The target was a bacterial protein containing a DUF4160 domain. Its binding site consisted of a helix near the C-terminus, acidic at one end and rich in alanine at the other, together with neighbouring loops.

Target sequence: MPENLGNDMADCTGIYHANVESGQGKGREMPSISMFYGLIVYMYFGDNRQHKLPHIHVRYQDEEVIVSIPDGNVLKGRIPPAKMKLLQAWIELHKEELVADWALAAAGEQPYKIDPLR

Starting minibinder, 93 residues: MKEALIANSKEELIELHKKHDVDVLATIRLPVRDENGEKFYLAIFIMRDKKDGKIKLMVYRANRNIIFTKEEIKELKEFGIFVKNGKFFYDEN

This is the structural model for those sequences.
């Protein structure tokens, strides 16, 4: 019965059930993987032992958006639409690197820096 | 049953994601121990091949001899993942 994987797609949003803390900026520098046009991109898997949809956190000024990768879909939050367009272009250009970095993060390794959008 | 893809470096991860046109559906982190008792994490990607809609698995950091506990084997089975002779198998449909 292979239906478990299909049901797990609905459970992938459980990232927001088990751990909804965006940015654990507890008085420390958040490790970024890229920065461009005022956007700061960072990635972390978190501490919980659970399956998660691959995603990045992107900060712009006082705003933050959480975006799935490689698809670039908004999971939570928002940034100005013009900045969102730039972010999505960058995601498309680097989608293989992003999902590879996600695997490193999932395995407890530090993701590598990714070239900024030029 | 199909055997999961194995990646043990960033370069292999990039190569496999370029070679296989997939959507990543989920990533499972599984804390495990090697034969020396050292803890590390497996990352298991559950993916869908865009060309035929079939499931593909990829396991990162499978290059060590892992000593699975009974509980870990049970957890993998709940995801439809079976371990045999240090390899991972799943139903691609």
């Amino acid at each position: 019965m292979p239906e478990n994987l299909g049901n797990d797609m609905a459970d992938c949003t459980g990232i927001y059930h088990a751990n909804v803390e965006s940015g654990q900026g507890k008085g420390r520098e958040m490790p970024s993987i890229s920065m461009f046009y005022g956007l700061i991109v960072y990635m972390y898997f978190g501490d919980n032992r659970q399956h998660k949809l691959p995603h990045i956190h992107v900060r712009y000024q006082d705003e933050e958006v959480i975006v799935s990768i490689p698809d670039g879909n908004v999971l939570k939050g928002r940034i100005p639409p013009a900045k969102m367009k730039l972010l999505q272009a960058w995601i498309e250009l680097h989608k293989e690197e992003l999902v590879a970095d996600w695997a490193l993060a999932a395995a407890g390794e530090q993701p590598y820096k990714i070239d900024p959008l030029r | 049953m199909k055997e999961a893809l194995i990646a043990n470096s960033k370069e292999e991860l990039i190569e496999l994601h370029k070679k296989h046109d997939v959507d990543v559906l989920a990533t499972i982190r599984l804390p495990v121990r090697d034969e020396n008792g050292e803890k590390f994490y497996l990352a298991i990607f559950i993916m869908r091949d865009k060309k035929d809609g079939k499931i593909k698995l990829m396991v990162y950091r499978a290059n060590r001899n892992i000593i699975f506990t009974k509980e870990e084997i049970k957890e993998l089975k709940e995801f439809g993942i079976f371990v045999k002779n240090g390899k991972f198998f799943y139903d691609e449909n």

The binder's first helix lay against target Glu96, Val99, Ala100, Ala103 and Tyr112. Its second strand ran along the target loop carrying His51 and Lys52, while later strands covered Ala103 through Glu109. All structures and effects on binding came from computation, and none from experiment. Each mutant was compared with the best design up to that point, termed the reference.

The first mutant combined R29Y and E78Y. Binder Arg29, on the second strand, had rested against target Phe45 and hydrogen-bonded to the backbone of Ala105 and Ala106; Glu78, on the second helix, had no consistent target partner. The mutant ranked far worse. No reliable complex was obtained. Arginine can donate several hydrogen bonds to the exposed carbonyls at the end of a helix, a role tyrosine probably could not fill, although E78Y may also have contributed.

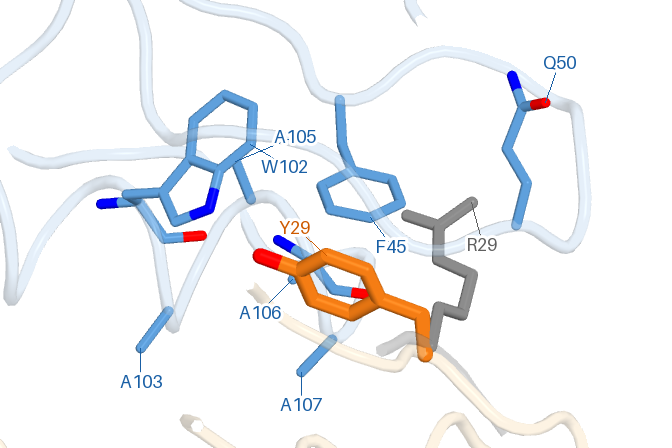
R29Y overlaid on the reference pose near target Phe45, Ala105 and Ala106, with the old side chain in gray, the new one in orange and target residues in blue. The close-ups each come from a single predicted structure, whose polar contacts are dashed; a bond that most other predictions lack is treated as absent in the text.

T27D was paired with Y60N. Binder Thr27, on the second strand, had contacted target Phe45 and Trp102, hydrogen-bonded to the latter and paired its backbone with Lys52. Binder Tyr60, on the fourth strand, had covered target Ala103, Leu104 and Ala107 and hydrogen-bonded to Glu109. The pair was predicted to be severely damaging, and the binder could not be placed with confidence. Burying a charge beside aromatic rings and removing a broad contact surface were both plausible causes.

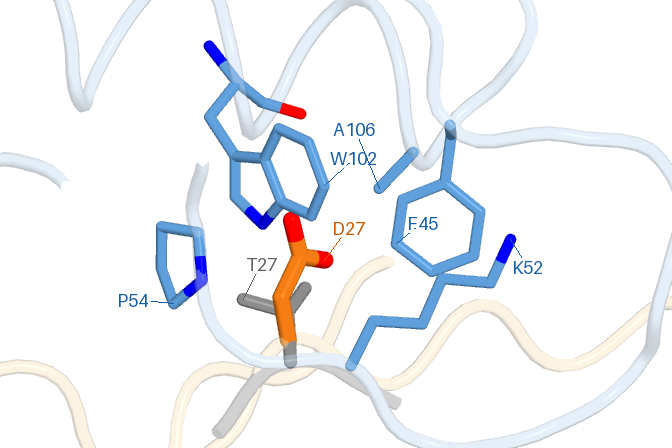
T27D superimposed on the reference pose, with target Phe45, Lys52 and Trp102.

Another mutant carried D23K and T27W on the second strand, where Asp23 had made no lasting contact and Thr27 had sat against target Phe45 and Trp102. Computed binding went down. Lys23 grazed target Asp71, while Trp27 spread across target Phe45, Leu53, Pro54 and Trp102 and bonded to the Lys52 backbone. However, the hydrogen bond to Trp102 disappeared, as did that from binder Arg29 to target Ala105. The added bulk may have cost more in polar geometry than it returned in packing.

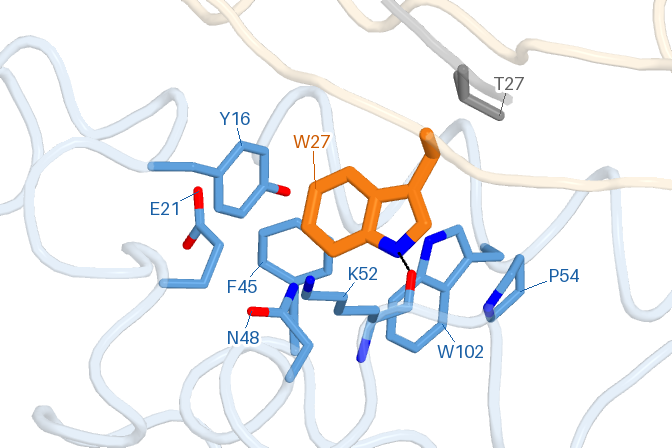
T27W among target Phe45, Lys52, Pro54 and Trp102.

Y41T and G80P were introduced together. Binder Tyr41, on the third strand, had leaned on target Ala107, whereas the binder loop residue Gly80 had no regular contact. This mutant ranked worse. Thr41 only brushed target Ala106 and Ala107, Pro80 remained unengaged, and the binder shifted, gaining some contacts but losing those from its first helix to target Val99, Ala100 and Tyr112. Threonine was perhaps too short to cover the alanines, though a backbone effect of proline could not be excluded.

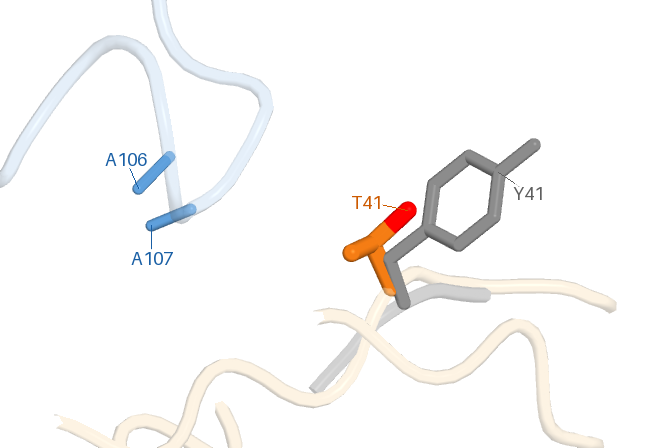
Y41T beside target Ala106 and Ala107, with the reference binder overlaid on the new pose.

R29M alone replaced the binder arginine that had linked target Phe45 with the backbone of Ala105 and Ala106. Predicted affinity decreased sharply, and no dependable binding mode emerged. Methionine is long and flexible but has no side-chain hydrogen-bond donor, which suggested that nonpolar packing was insufficient at this position.

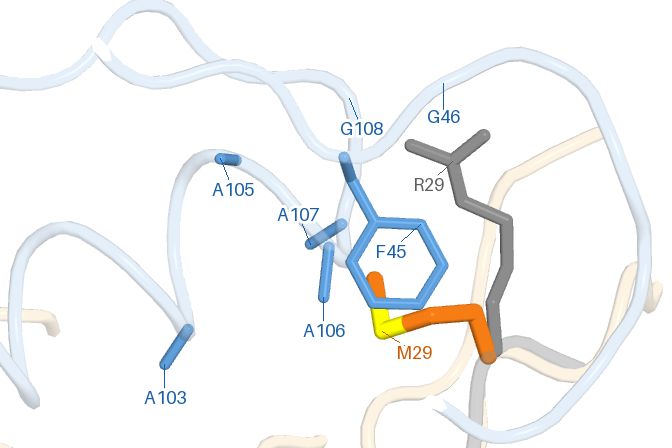
R29M placed on the reference pose near target Phe45, Ala105 and Ala106.

A26D, R29W and E72Q were then combined. Binder Ala26 had lightly touched target Lys52, Arg29 had bonded to the end of the target helix, and Glu72, on the binder's second helix, had lacked a stable partner. The combination was predicted to be very harmful. It yielded no trustworthy complex. The substitutions could not be separated, but tryptophan, like tyrosine and methionine, probably failed to reproduce the hydrogen bonds of arginine.

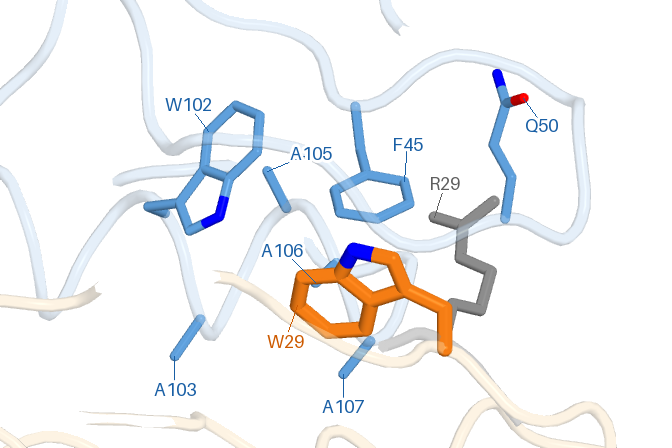
R29W overlaid on the reference pose, with target Phe45, Trp102, Ala105 and Ala106.

R64K exchanged one basic residue for another in a binder loop that had made no persistent contact with the target. The mutant ranked better and became the reference. Lys64 did not engage the target either, so the contacts offered no explanation for the gain.

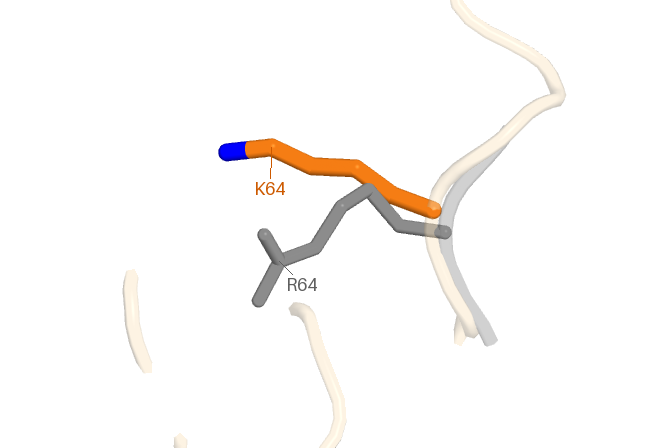
R64K, with no target residue near enough to be drawn.

With Lys64 retained, K18E, A43M and R61F were added. Binder Lys18, on the first helix, had lain against target Glu96; Ala43, on the third strand, against target Ala106; and Arg61, in a loop, had formed a salt bridge with target Glu109. Computed binding went down steeply, leaving the binder without a credible placement. Each substitution carried a possible cost: a negative charge beside Glu96, crowding against Ala106 and the loss of an ion pair.

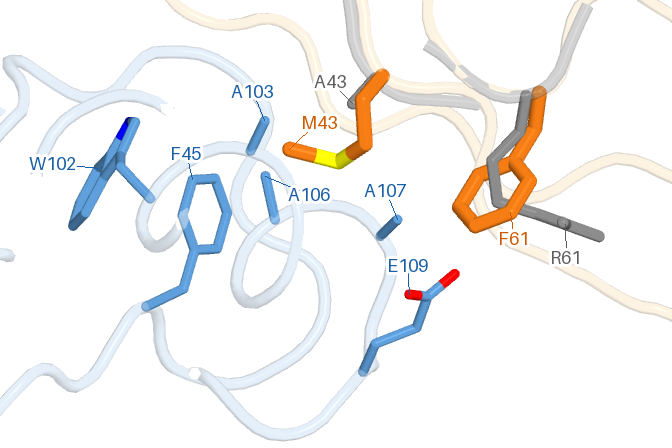
A43M and R61F superimposed on the reference pose near target Ala106, Ala107 and Glu109.

T27V, R61W and F79M altered the binder's hydrogen bond partner for target Trp102, its salt bridge partner for Glu109 and a second-helix residue that had skimmed target His51. The mutant ranked far worse. In a shifted pose, Val27 contacted target Trp102 and Ala106 and paired its backbone with His51 instead of Lys52. Trp61 found no steady partner, and Met79 just reached target Arg49. Valine resembles threonine in shape but lacks the hydroxyl, so lost polar interactions at positions 27 and 61 may have let the binder slip.

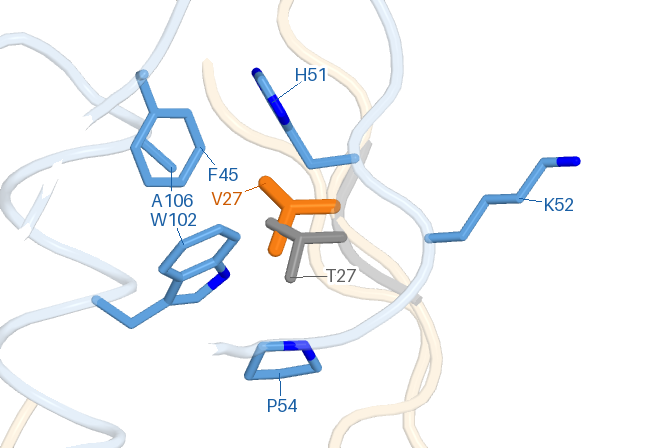
T27V with target His51, Lys52, Trp102 and Ala106.

P31L changed a second-strand proline that had no consistent target contact in this reference. The substitution was predicted to be harmful. Leu31 also lacked a partner, and although binder Lys10 gained a contact with target Leu104, nothing at the interface accounted for the decline.

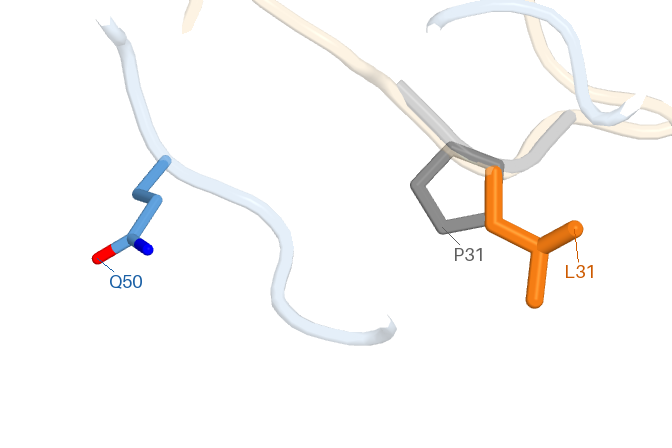
P31L near target Gln50.

K10R was combined with A26E. Binder Lys10, on the first helix, had rested on target Tyr112, and Ala26 had been in marginal contact with target Lys52. Predicted affinity increased, and both substitutions entered the reference. Arg10 kept the Tyr112 contact, lay against target Leu104 and formed salt bridges with Glu97 and Asp101, while Glu26 hydrogen-bonded to target Gln50. The broad guanidinium group appeared well suited to acids one helical turn apart, although the share due to each substitution was unknown.

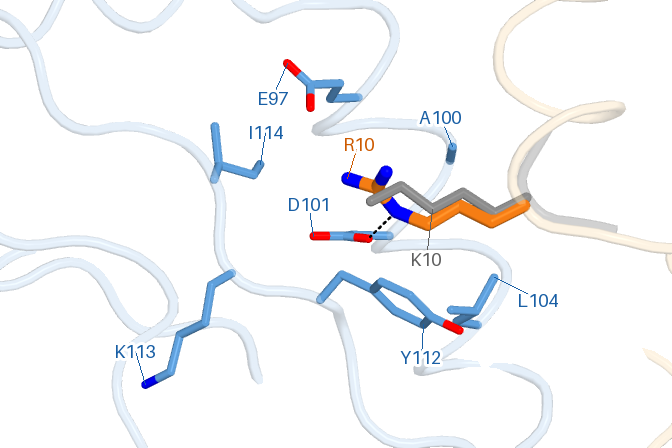
K10R with target Glu97, Asp101, Leu104 and Tyr112.

L30I affected a second-strand leucine that had only grazed target Arg49. It was predicted to be tolerated, with essentially no change in rank, and the reference was kept. Ile30 made no regular target contact, consistent with a side chain that contributed little to the interface.

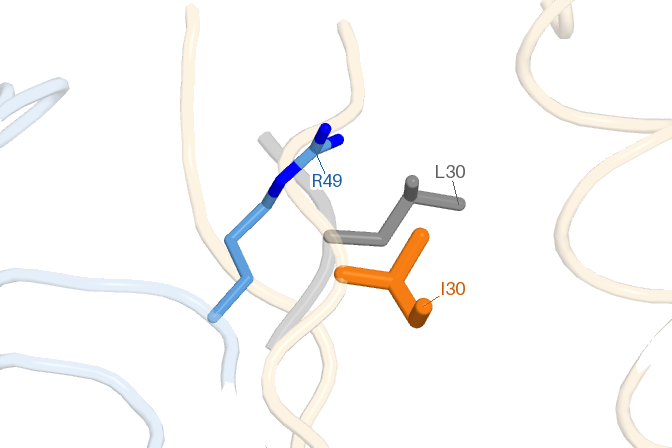
L30I near target Arg49.

R10Y, A43V and Y60R were examined together. Binder Arg10 had bridged target Glu97 and Asp101, Ala43 had fitted against target Ala106 and Ala107, and Tyr60 had covered the adjacent nonpolar surface while bonding to target Glu109. The set was predicted to be highly damaging. No convincing complex formed. Lost salt bridges, a branched side chain in a tight space and a charge over nonpolar residues could each have been responsible.

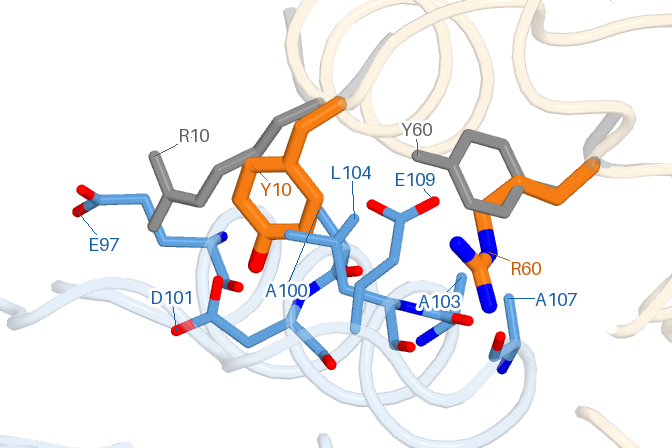
R10Y and Y60R placed on the reference pose, with target Glu97, Asp101, Leu104 and Glu109.

I28Q replaced a second-strand isoleucine that, in this reference, had made only glancing contact with target Arg49. The mutant ranked worse. Gln28 brushed target Arg49 and His51, while binder Glu26 lost its hydrogen bond to target Gln50. Backbone bonds that the reference had made from binder Thr27 to target His51 and from binder Arg29 to target Arg49 also vanished. The strand may have favored the β-branched isoleucine, and the lost bonds were not necessarily the cause.

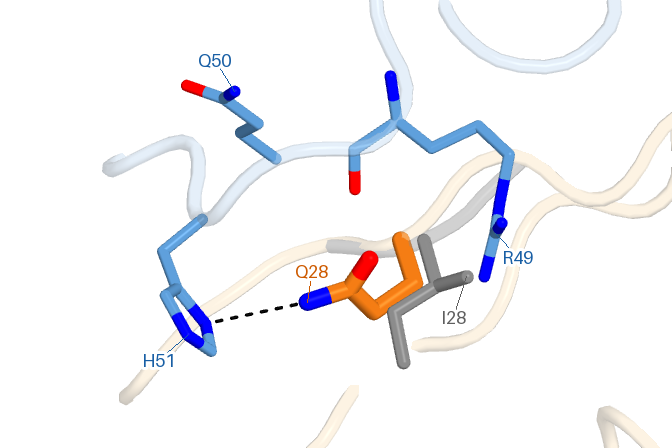
I28Q alongside target Arg49, Gln50 and His51.

P31L reappeared in combination with F45L and F79L. Binder Pro31 by then lay against target Arg49; the binder's own Phe45, on the third strand, contacted target Trp102 and Ala103; and binder Phe79 had no stable partner. The combination was predicted to be advantageous and became the reference. Leu31 made no lasting contact, while Leu45 and Leu79 only skimmed target Ala103 and His51, respectively. The hydrogen bonds lost with I28Q were lost here too, so the contacts did not explain the improvement. Because P31L alone had ranked worse, the gain probably depended on the other leucines or on the changed background.

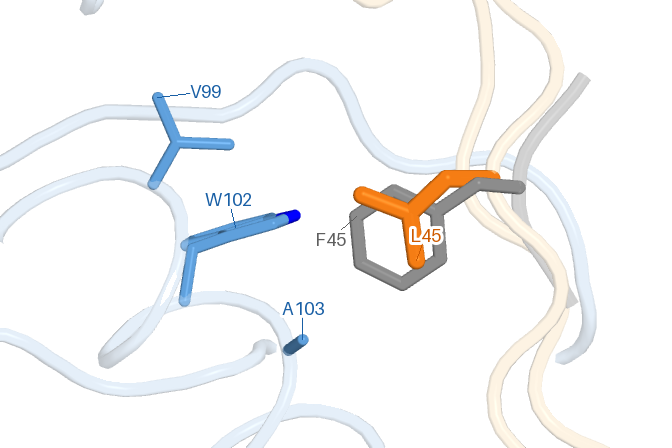
Binder substitution F45L facing target Val99, Trp102 and Ala103.

D23N, R61E and E75K were applied to this design. Neither binder Asp23 nor Glu75, on the second helix, had engaged the target consistently, whereas Arg61 had paired with target Glu109. Computed binding went down substantially. Glu61 sat close to the like-charged Glu109, and the binder moved: Asn23 grazed target Pro54, Lys75 met target Ile15, and Arg10 abandoned target Glu97 and Asp101 for Glu109. Repulsion at position 61 was a likely trigger, though it was not tested alone.

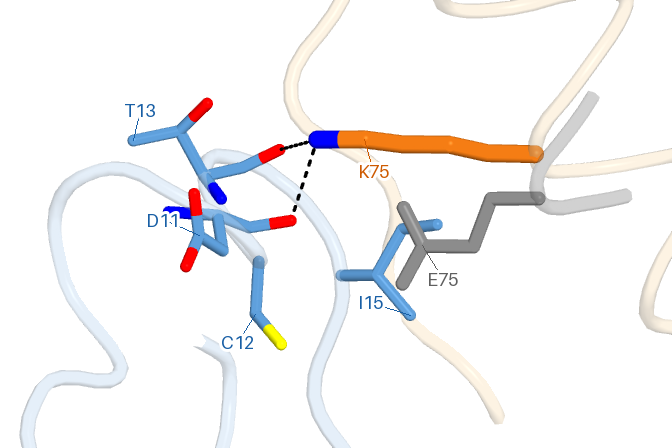
E75K near target Asp11 and Ile15, with the reference binder overlaid on the new pose.

R10K, E26L and A43G formed a further mutant. Binder Arg10 had paired with target Glu97 and Asp101, Glu26 had hydrogen-bonded to target His51, and Ala43 had touched target Ala106. Predicted affinity decreased greatly, and the binder's position was no longer well defined. Lysine at position 10 had supported a complex in earlier designs, so that reversion alone seemed an insufficient cause. Losing the Glu26 hydrogen bond or placing a flexible glycine in a strand may have added to it.

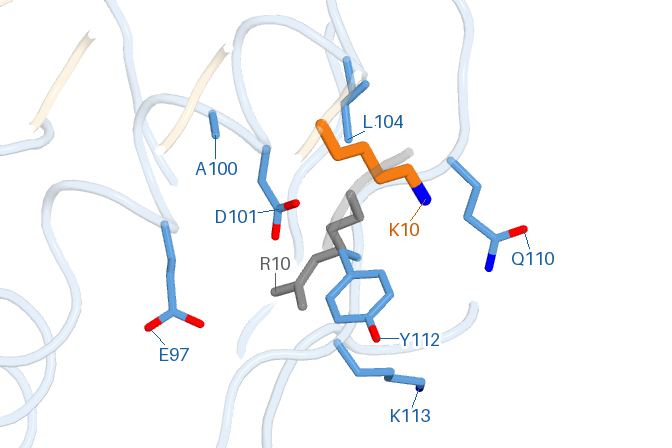
R10K superimposed on the reference pose, with target Glu97, Asp101, Leu104 and Tyr112.

The best design overall carried K10R, A26E, P31L, F45L, R64K and F79L. It ranked far better than the starting binder, and its interface was predicted with confidence.

Final sequence: MKEALIANSREELIELHKKHDVDVLETIRLLVRDENGEKFYLAILIMRDKKDGKIKLMVYRANKNIIFTKEEIKELKELGIFVKNGKFFYDEN

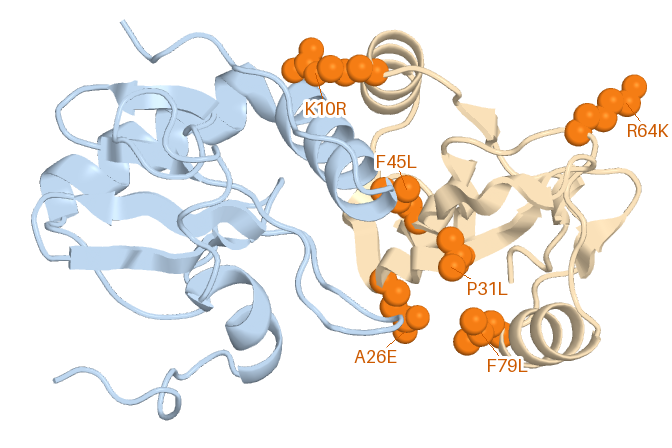
The whole final complex, with the target in pale blue, the binder in pale orange and side chains that differ from the start as orange spheres.

Taken together, the predictions favored a binder that covered the nonpolar face of the target helix and anchored itself with polar groups at both ends. Binder Arg10 matched target Glu97 and Asp101, binder Arg61 matched target Glu109, and binder Arg29 donated hydrogen bonds to the backbone of target Ala105 and Ala106. The evidence was most direct for Arg29, the only one of these replaced on its own. Along the target loop, the favored strand had a small hydroxyl-bearing residue at position 27, beside target Trp102, with glutamate at 26 and isoleucine rather than glutamine at 28.

Over the target's alanine-rich patch, the predictions favored tyrosines at binder positions 41 and 60 and a compact alanine at 43, although these preferences came from combined substitutions. Binder Leu13, Ile14, His17 and Lys18 completed the packing along the helix, while position 45 did not need an aromatic ring. The changes to avoid, on the same computed evidence, were removing the arginine at 29, placing acids opposite target Glu96 or Glu109, adding bulk or charge or removing the hydroxyl at 27, and altering the size of residue 43.